Minibinder mutations against an Undibacterium DUF3892 protein

The target is a DUF3892 domain-containing protein from Undibacterium.

Target sequence: MALFFIEAVRFDDSGQRIAKVRWGKSKGGQVMPPAMVDDPQEADVQAVLDTIANGDEVLPKFNSENGIILGEKVVGIQYEDGVHGLSTASNGDPGHRLSDLPSF

Starting binder: LLENLGFDLLYPSYYEDNIEEATVLYKGREFEIAIMYDEDEKVYNIMVRLGGIQHFFSASDNLREKIAKALDVLLQ

Modelled complex:
């Protein structure tokens, strides 16, 4: 089981669904500060969904002047039209959802 | 460390492997806090957690104020 961080998202043309992410694999070990193995890479939503399905964990990572915030885990969802997407597990935490990450 | 800074611990803190862990009541919410010490037993990093959200930051001279600010960030 590995850990990945998403640092940015890109929305589709509607502005309502995440189409791409900028993400990377965590270095692991003791978490101080949370860091990635390599520079973040662009990926399609399906790559993230495949990673979650493989048993890996994905977290939104917010970088700020006051430190690093890791949000709740990223999960797969399915829209009414059957298209698969990404969301954050919790509804009760505005400001640290996947959609609150910087856009690219 | 947290009691000396004036925080309200719900349970006695736990210390192992240069990490002090505690549960703190702050503004009506329960937070998990981990204090990380270096080889010289100085605080160098802190993690505060509310539910599934974790906030990591480095130690500074105004540690109580920095911890309180980090807890406030998680409350918004």
């Amino acid at each position: 089981m590995a850990l990945f961080f998403i640092e940015a998202v890109r929305f589709d043309d509607s502005g309502q669904r995440i189409a791409k992410v900028r993400w990377g694999k965590s270095k692991g070990g003791q978490v101080m500060p949370p860091a990635m193995v390599d520079d973040p890479q662009e990926a399609d939503v399906q790559a993230v969904l495949d990673t979650i399905a493989n048993g890996d964990e994905v977290l939104p990572k917010f970088n700020s002047e006051n430190g690093i915030i890791l949000g709740e885990k990223v999960v797969g969802i399915q829209y009414e039209d059957g298209v698969h997407g990404l969301s954050t597990a919790s509804n009760g935490d505005p400001g640290h959802r996947l959609s609150d990450l910087p856009s690219f | 460390l947290l009691e000396n800074l004036g925080f309200d611990l719900l349970y006695p803190s736990y210390y192992e492997d240069n990490i002090e862990e505690a549960t703190v009541l702050y503004k009506g919410r329960e937070f998990e806090i981990a204090i990380m010490y270096d080889e010289d037993e100085k605080v160098y990093n802190i993690m505060v957690r509310l539910g599934g959200i974790q906030h990591f930051f480095s130690a500074s001279d105004n540690l109580r104020e920095k911890i309180a600010k980090a807890l406030d960030v998680l409350l918004q």

All structures and binding outcomes here are computed, and none has been tested by experiment.

Round 1 makes Met36→Ala, and the predicted complex holds together about as before. Binder Met36, a strand residue, lies against target Met32, whereas alanine meets target Val31. Binder His55 also loses its hydrogen bond to the backbone of target Asn66. The long side chain appears dispensable, but the starting design remains the running best.

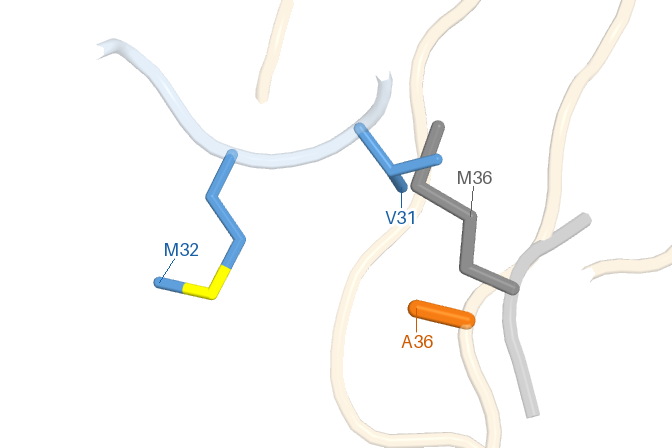
Met36→Ala near target Val31 and Met32, with the old side chain in gray, the new one in orange and target residues in blue. Each close-up shows one of several predicted models, with close polar atoms joined by dashes; only those that persist from model to model count as bonds in the text.

Round 2 combines Ala34→Met and His55→Leu, and predicted binding is better than that of the running best. On its strand, binder His55 hydrogen-bonds to the target's Asn66 backbone and touches Ile69. Leucine gives up that bond and rests against target Gly67 and Ile69, while binder Val73 reaches target Asn66. Position 34 makes no steady contact either way. A nonpolar side chain may suit Ile69, though neither mutation is tested alone. Both are kept.

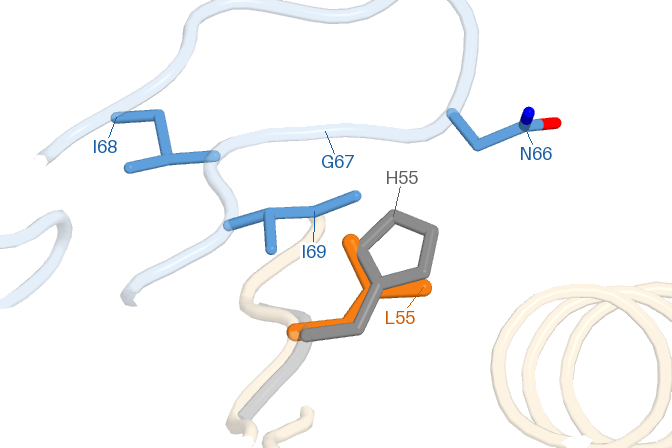
His55→Leu beside target Asn66, Gly67, Ile68 and Ile69.

In round 3, the binder with Asp40→Glu is expected to bind more avidly than the running best. Neither acid at this loop position touches the target steadily, and binder Met36 loses contact with target Met32. The contacts do not explain the gain. Glu40 is carried forward.

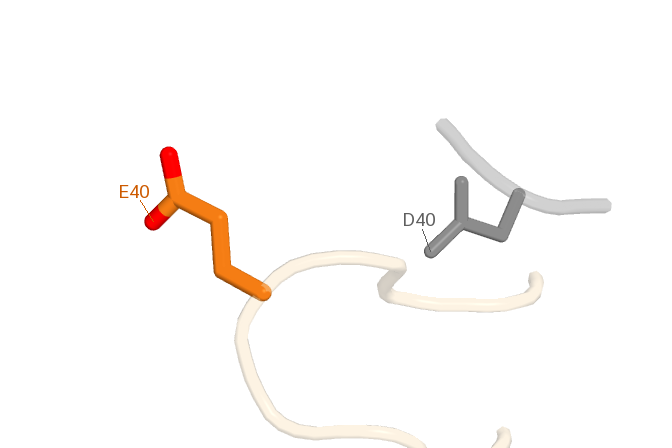
Asp40→Glu, with the old binder laid onto the new pose and no target residue close enough to draw.

Round 4 tries Leu71→Met, which increases binding according to the structural model. This binder helix position has no steady target contact before or after, although binder Met36 returns to target Met32. Any effect is presumably indirect, and Met71 joins the running best.

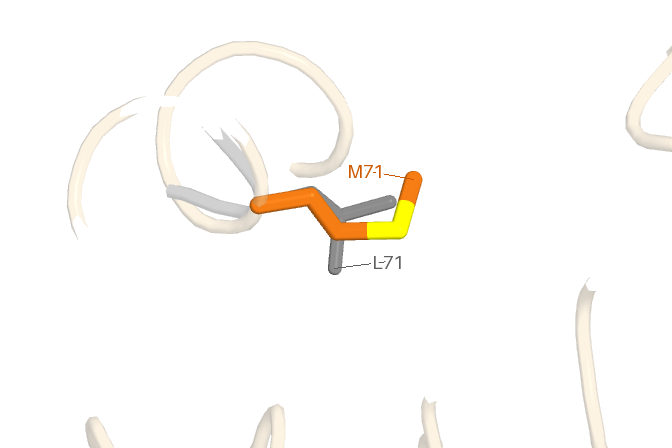
Leu71→Met, with no target residue close enough to draw.

After Leu55→Ile and Lys69→Ser in round 5, the predicted affinity is about the same. Like leucine in the current model, binder Ile55 sits against target Asn66, Gly67 and Ile69. Helix position 69 only grazes target Asn66 with either side chain. Binder Ile19, Met34 and Asn45 gain contact with target Val31, while Met36 and Asn45 let go of target Met32, costing Asn45 a hydrogen bond. These shifts may cancel out. Neither mutation is kept.

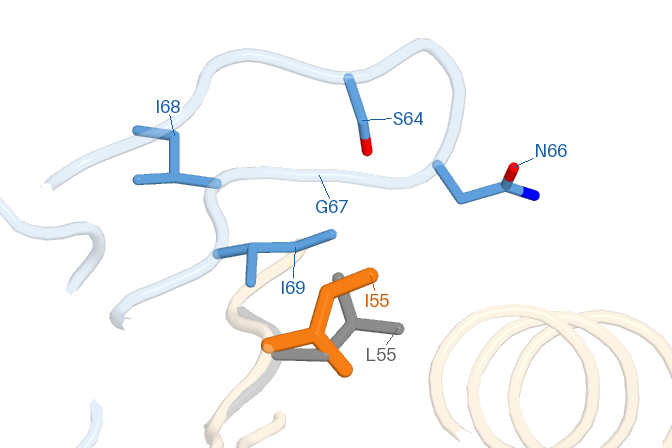
Leu55→Ile beside target Ser64, Asn66, Gly67, Ile68 and Ile69.

Round 6 pairs Asn45→Gln with Ile53→Val, and the variant's predicted affinity rises above the running best. Both are strand positions. Binder Asn45 touches target Met32 and hydrogen-bonds to its backbone, whereas the longer glutamine drops that bond and lies along target Val31, Met32 and Pro33. The smaller Val53 trades target Asp93 for Glu72 and His96. Binder Ile19, Met34 and Met36 gather on target Val31, as Ile19 leaves target Gln30 and Met36 and Phe56 leave target Met32. A snugger fit around this largely nonpolar loop may contribute, but credit cannot be divided between the mutations. Both are carried forward.

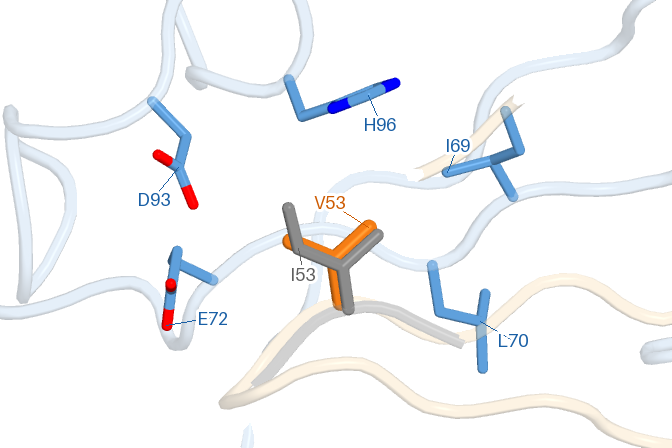
Ile53→Val among target Ile69, Leu70, Glu72, Asp93 and His96.

Round 7 makes Met47→Glu and Val73→Ile, and the modelled complex weakens greatly. Binder Met47 reaches from its strand to target Val31, but glutamate only brushes target Met32, and binder Ile19, Met34 and Gln45 lose Val31 too. On the helix, Ile73 retains valine's contact with target Asn66. A new salt bridge from binder Lys69 to target Glu65 does not compensate. Placing a charge in the nonpolar cluster is the likelier cause, though it is not isolated. The pair is dropped.

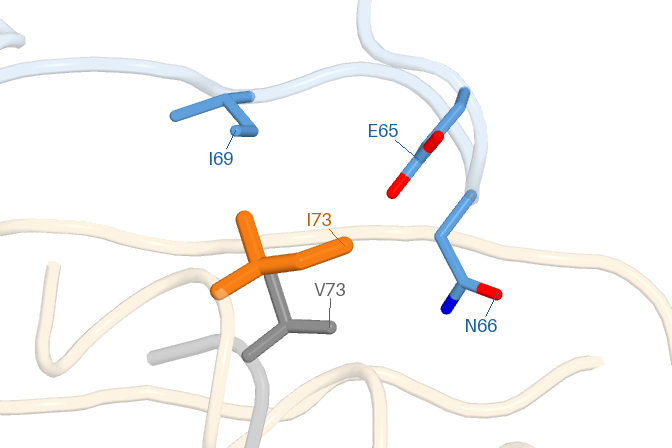
Val73→Ile near target Glu65, Asn66 and Ile69.

With Gln45→Val and Val53→His in round 8, predicted binding is far worse than that of the running best. Binder Val45 keeps only target Met32, losing Val31 and Pro33. Binder His53 adds target Gly71 and Asp93 to Glu72 and His96, yet binder Ile19, Met34 and Met36 all leave target Val31. Shorter reach at 45, extra bulk at 53, or both may unseat the binder. Neither mutation is kept.

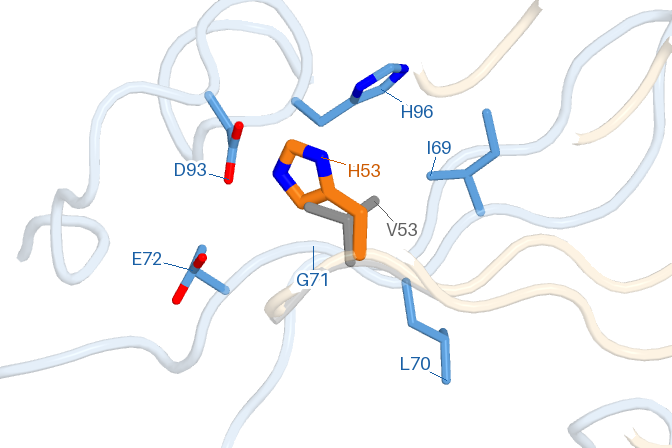
Val53→His among target Ile69, Leu70, Gly71, Glu72, Asp93 and His96.

In round 9, the binder with Ile35→Leu and Met36→Leu is expected to bind about as avidly as the running best. Binder position 35 still only skims target Val31, and Leu36 takes over methionine's contact with it. These conservative swaps seem to preserve the fit, and the running best stands.

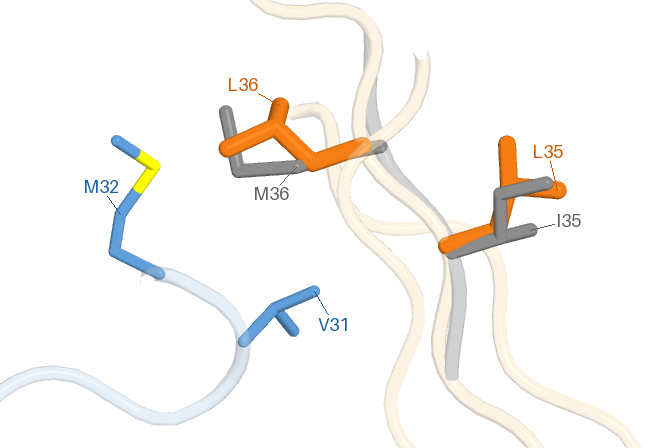
Met36→Leu and Ile35→Leu near target Val31 and Met32.

Round 10 brings Ile35→Val and Phe57→Met, which decrease binding in the model. Binder Val35 loses isoleucine's faint contact with target Val31, and strand position 57 grazes target Asn66 with either residue. Elsewhere, binder Ile19, Met34 and Met36 come off target Val31, while Met36 and Phe56 meet target Met32. The smaller side chains may alter how the binder presents its sheet. Both are discarded.

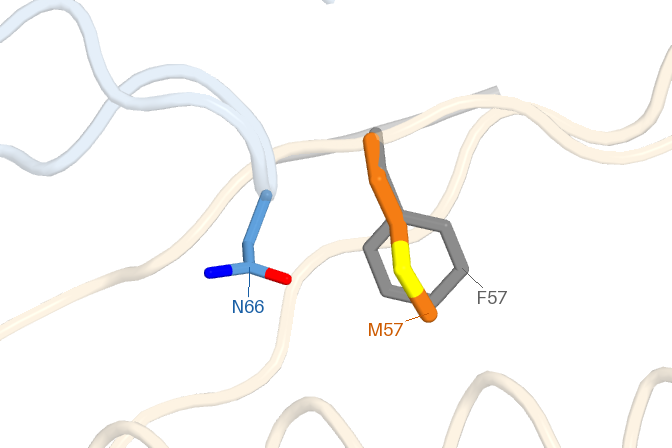
Phe57→Met near target Asn66.

After Leu55→Met in round 11, the predicted affinity is lower. Binder Leu55 covers target Gly67 and Ile69, whereas methionine keeps Ile69 but exchanges Gly67 for Asn66. Since isoleucine is tolerated in round 5, a compact, branched side chain may fit better than a long, flexible one. Leu55 stays.

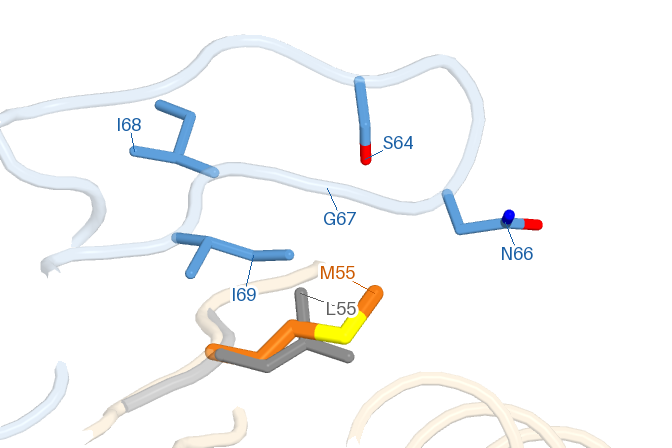
Leu55→Met beside target Ser64, Asn66, Gly67, Ile68 and Ile69.

Round 12 combines Met34→Lys and Met47→Phe, and the variant's predicted affinity sinks below the running best. Binder Met34 presses on target Val31 from its strand, but lysine makes only glancing contact with target Gln30 and Val31. Phe47 preserves methionine's contact with Val31. The charged lysine may be a poor partner for valine, though the ring at 47 could also be responsible. Both methionines stay.

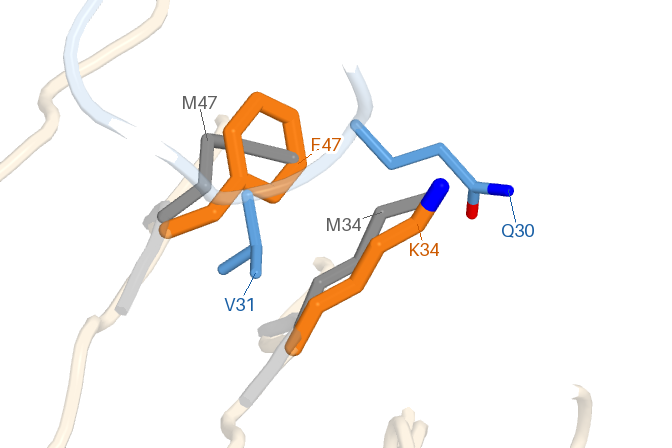
Met34→Lys and Met47→Phe near target Gln30 and Val31.

Round 13 makes Val53→Phe and Gln54→Ile, and the computed complex weakens sharply. Binder Phe53 abandons target Glu72 and His96 for Asp93. Ile54 maintains glutamine's backbone hydrogen bond with target Leu70, which needs no particular side chain. Binder Ile19, Met34 and Met36 again lose target Val31. Together with round 8, this suggests that a ring is too bulky at 53, although both rounds include a second mutation. The pair is dropped.

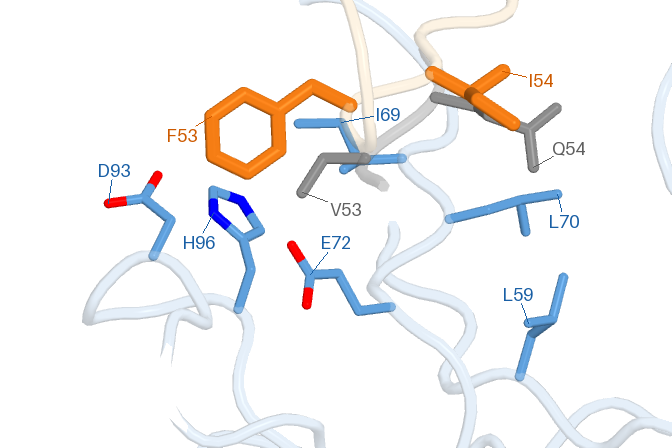
Val53→Phe and Gln54→Ile among target Leu59, Ile69, Leu70, Glu72, Asp93 and His96.

With Gln45→Ile in round 14, predicted binding is worse than that of the running best. Binder Ile45 retains target Met32 and Pro33 but misses Val31, which binder Ile19, Met34 and Met36 also lose. This echoes valine in round 8, suggesting that glutamine's unbranched reach matters more here than hydrophobicity. Gln45 stays.

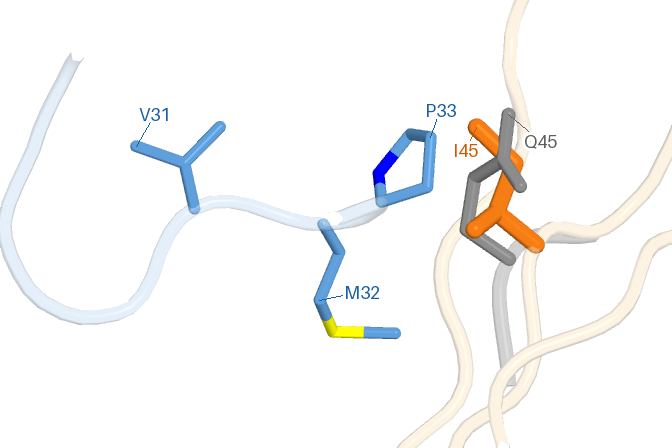
Gln45→Ile beside target Val31, Met32 and Pro33.

In round 15, the binder with Phe56→Lys is expected to bind far less avidly than the running best. Binder Phe56 sets its ring against target Val31, Pro34 and Leu70, while its backbone hydrogen-bonds with target Ile68. The lysine variant cannot be placed reliably, so its contacts are unknown. A flexible, charged chain probably cannot replace the ring in this nonpolar site. Phe56 stays.

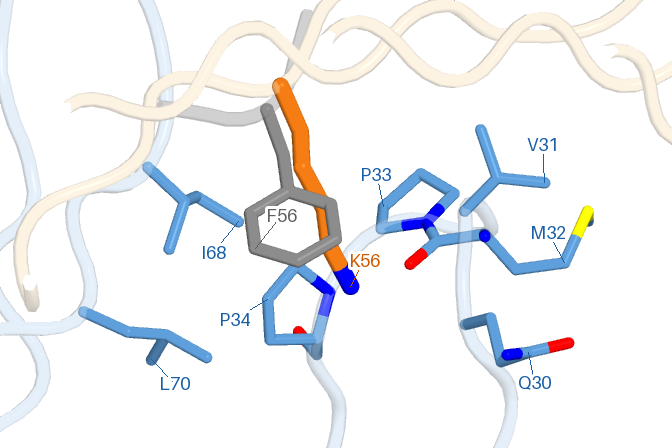
Phe56→Lys laid onto the earlier design's pose, among target Gln30, Val31, Met32, Pro33, Pro34, Ile68 and Leu70.

Round 16 tries Phe57→Ala, which reduces binding according to the structural model. Both side chains make only marginal contact with target Asn66, yet binder Ile19, Met34 and Met36 leave target Val31, and Met36 and Phe56 meet target Met32. The same shift occurs in round 10, so the ring may support the binder's shape indirectly. Phe57 is retained.

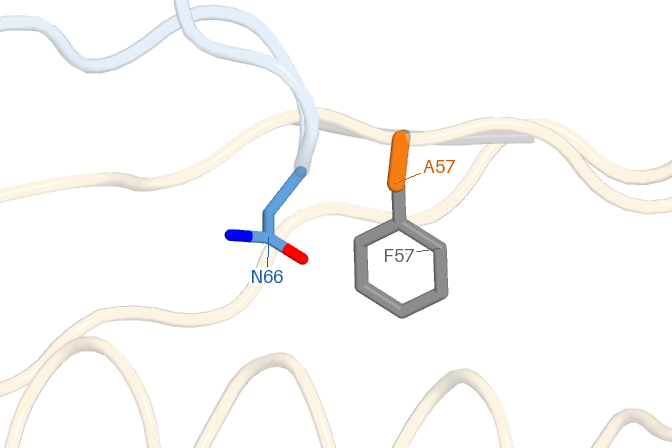
Phe57→Ala near target Asn66.

After Met36→Glu in round 17, the predicted affinity is about the same. Methionine's contact with target Val31 gives way to a light touch on Val31 and Met32. With alanine and leucine also tolerated, binder position 36 appears peripheral. The running best is unchanged.

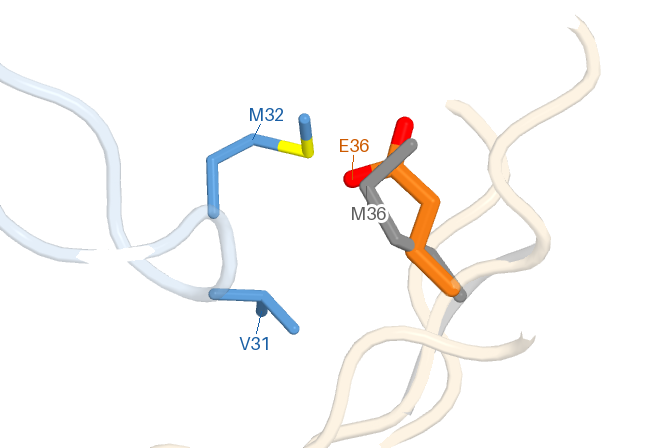
Met36→Glu near target Val31 and Met32.

The best design overall comes from round 6 and carries Ala34→Met, Asp40→Glu, Asn45→Gln, Ile53→Val, His55→Leu and Leu71→Met. It is predicted to bind far better than the starting binder, with a confidently modelled interface.

Final binder: LLENLGFDLLYPSYYEDNIEEATVLYKGREFEIMIMYDEEEKVYQIMVRLGGVQLFFSASDNLREKIAKAMDVLLQ

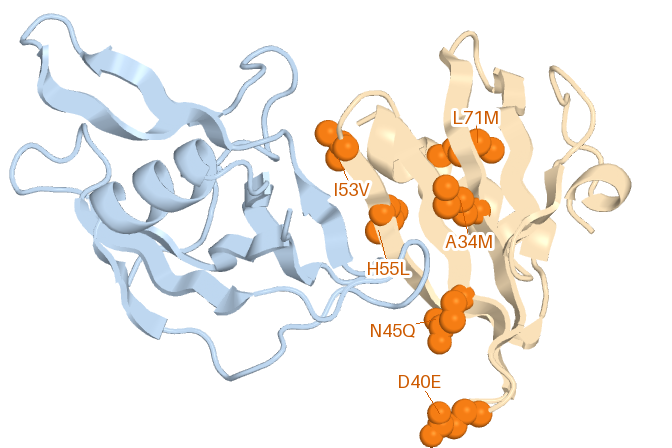
The final complex, with the target in pale blue, the binder in pale orange and side chains that differ from the start as orange spheres.

The predictions favor a binder strand that pairs with the target's strand, through backbone hydrogen bonds from binder Gln54 to target Leu70 and from binder Phe56 to target Ile68. Along it, they favor a small nonpolar residue at 53 facing target Glu72 and His96, a branched aliphatic one at 55 over target Ile69, and phenylalanine at 56 against target Val31, Pro34 and Leu70. Binder Val73 adds contact with target Asn66.

They also favor surrounding target Val31 with nonpolar binder Ile19, Met34 and Met47, and laying Gln45 along that loop. Binder position 36 is permissive, while Phe57, Glu40 and Met71 seem to help with little or no direct contact. The changes to avoid are lysine at 56, isoleucine or valine at 45, methionine at 55 and a smaller residue at 57. Rings at 53 and charges at 34 or 47 also look unfavorable, though that evidence comes only from paired mutations.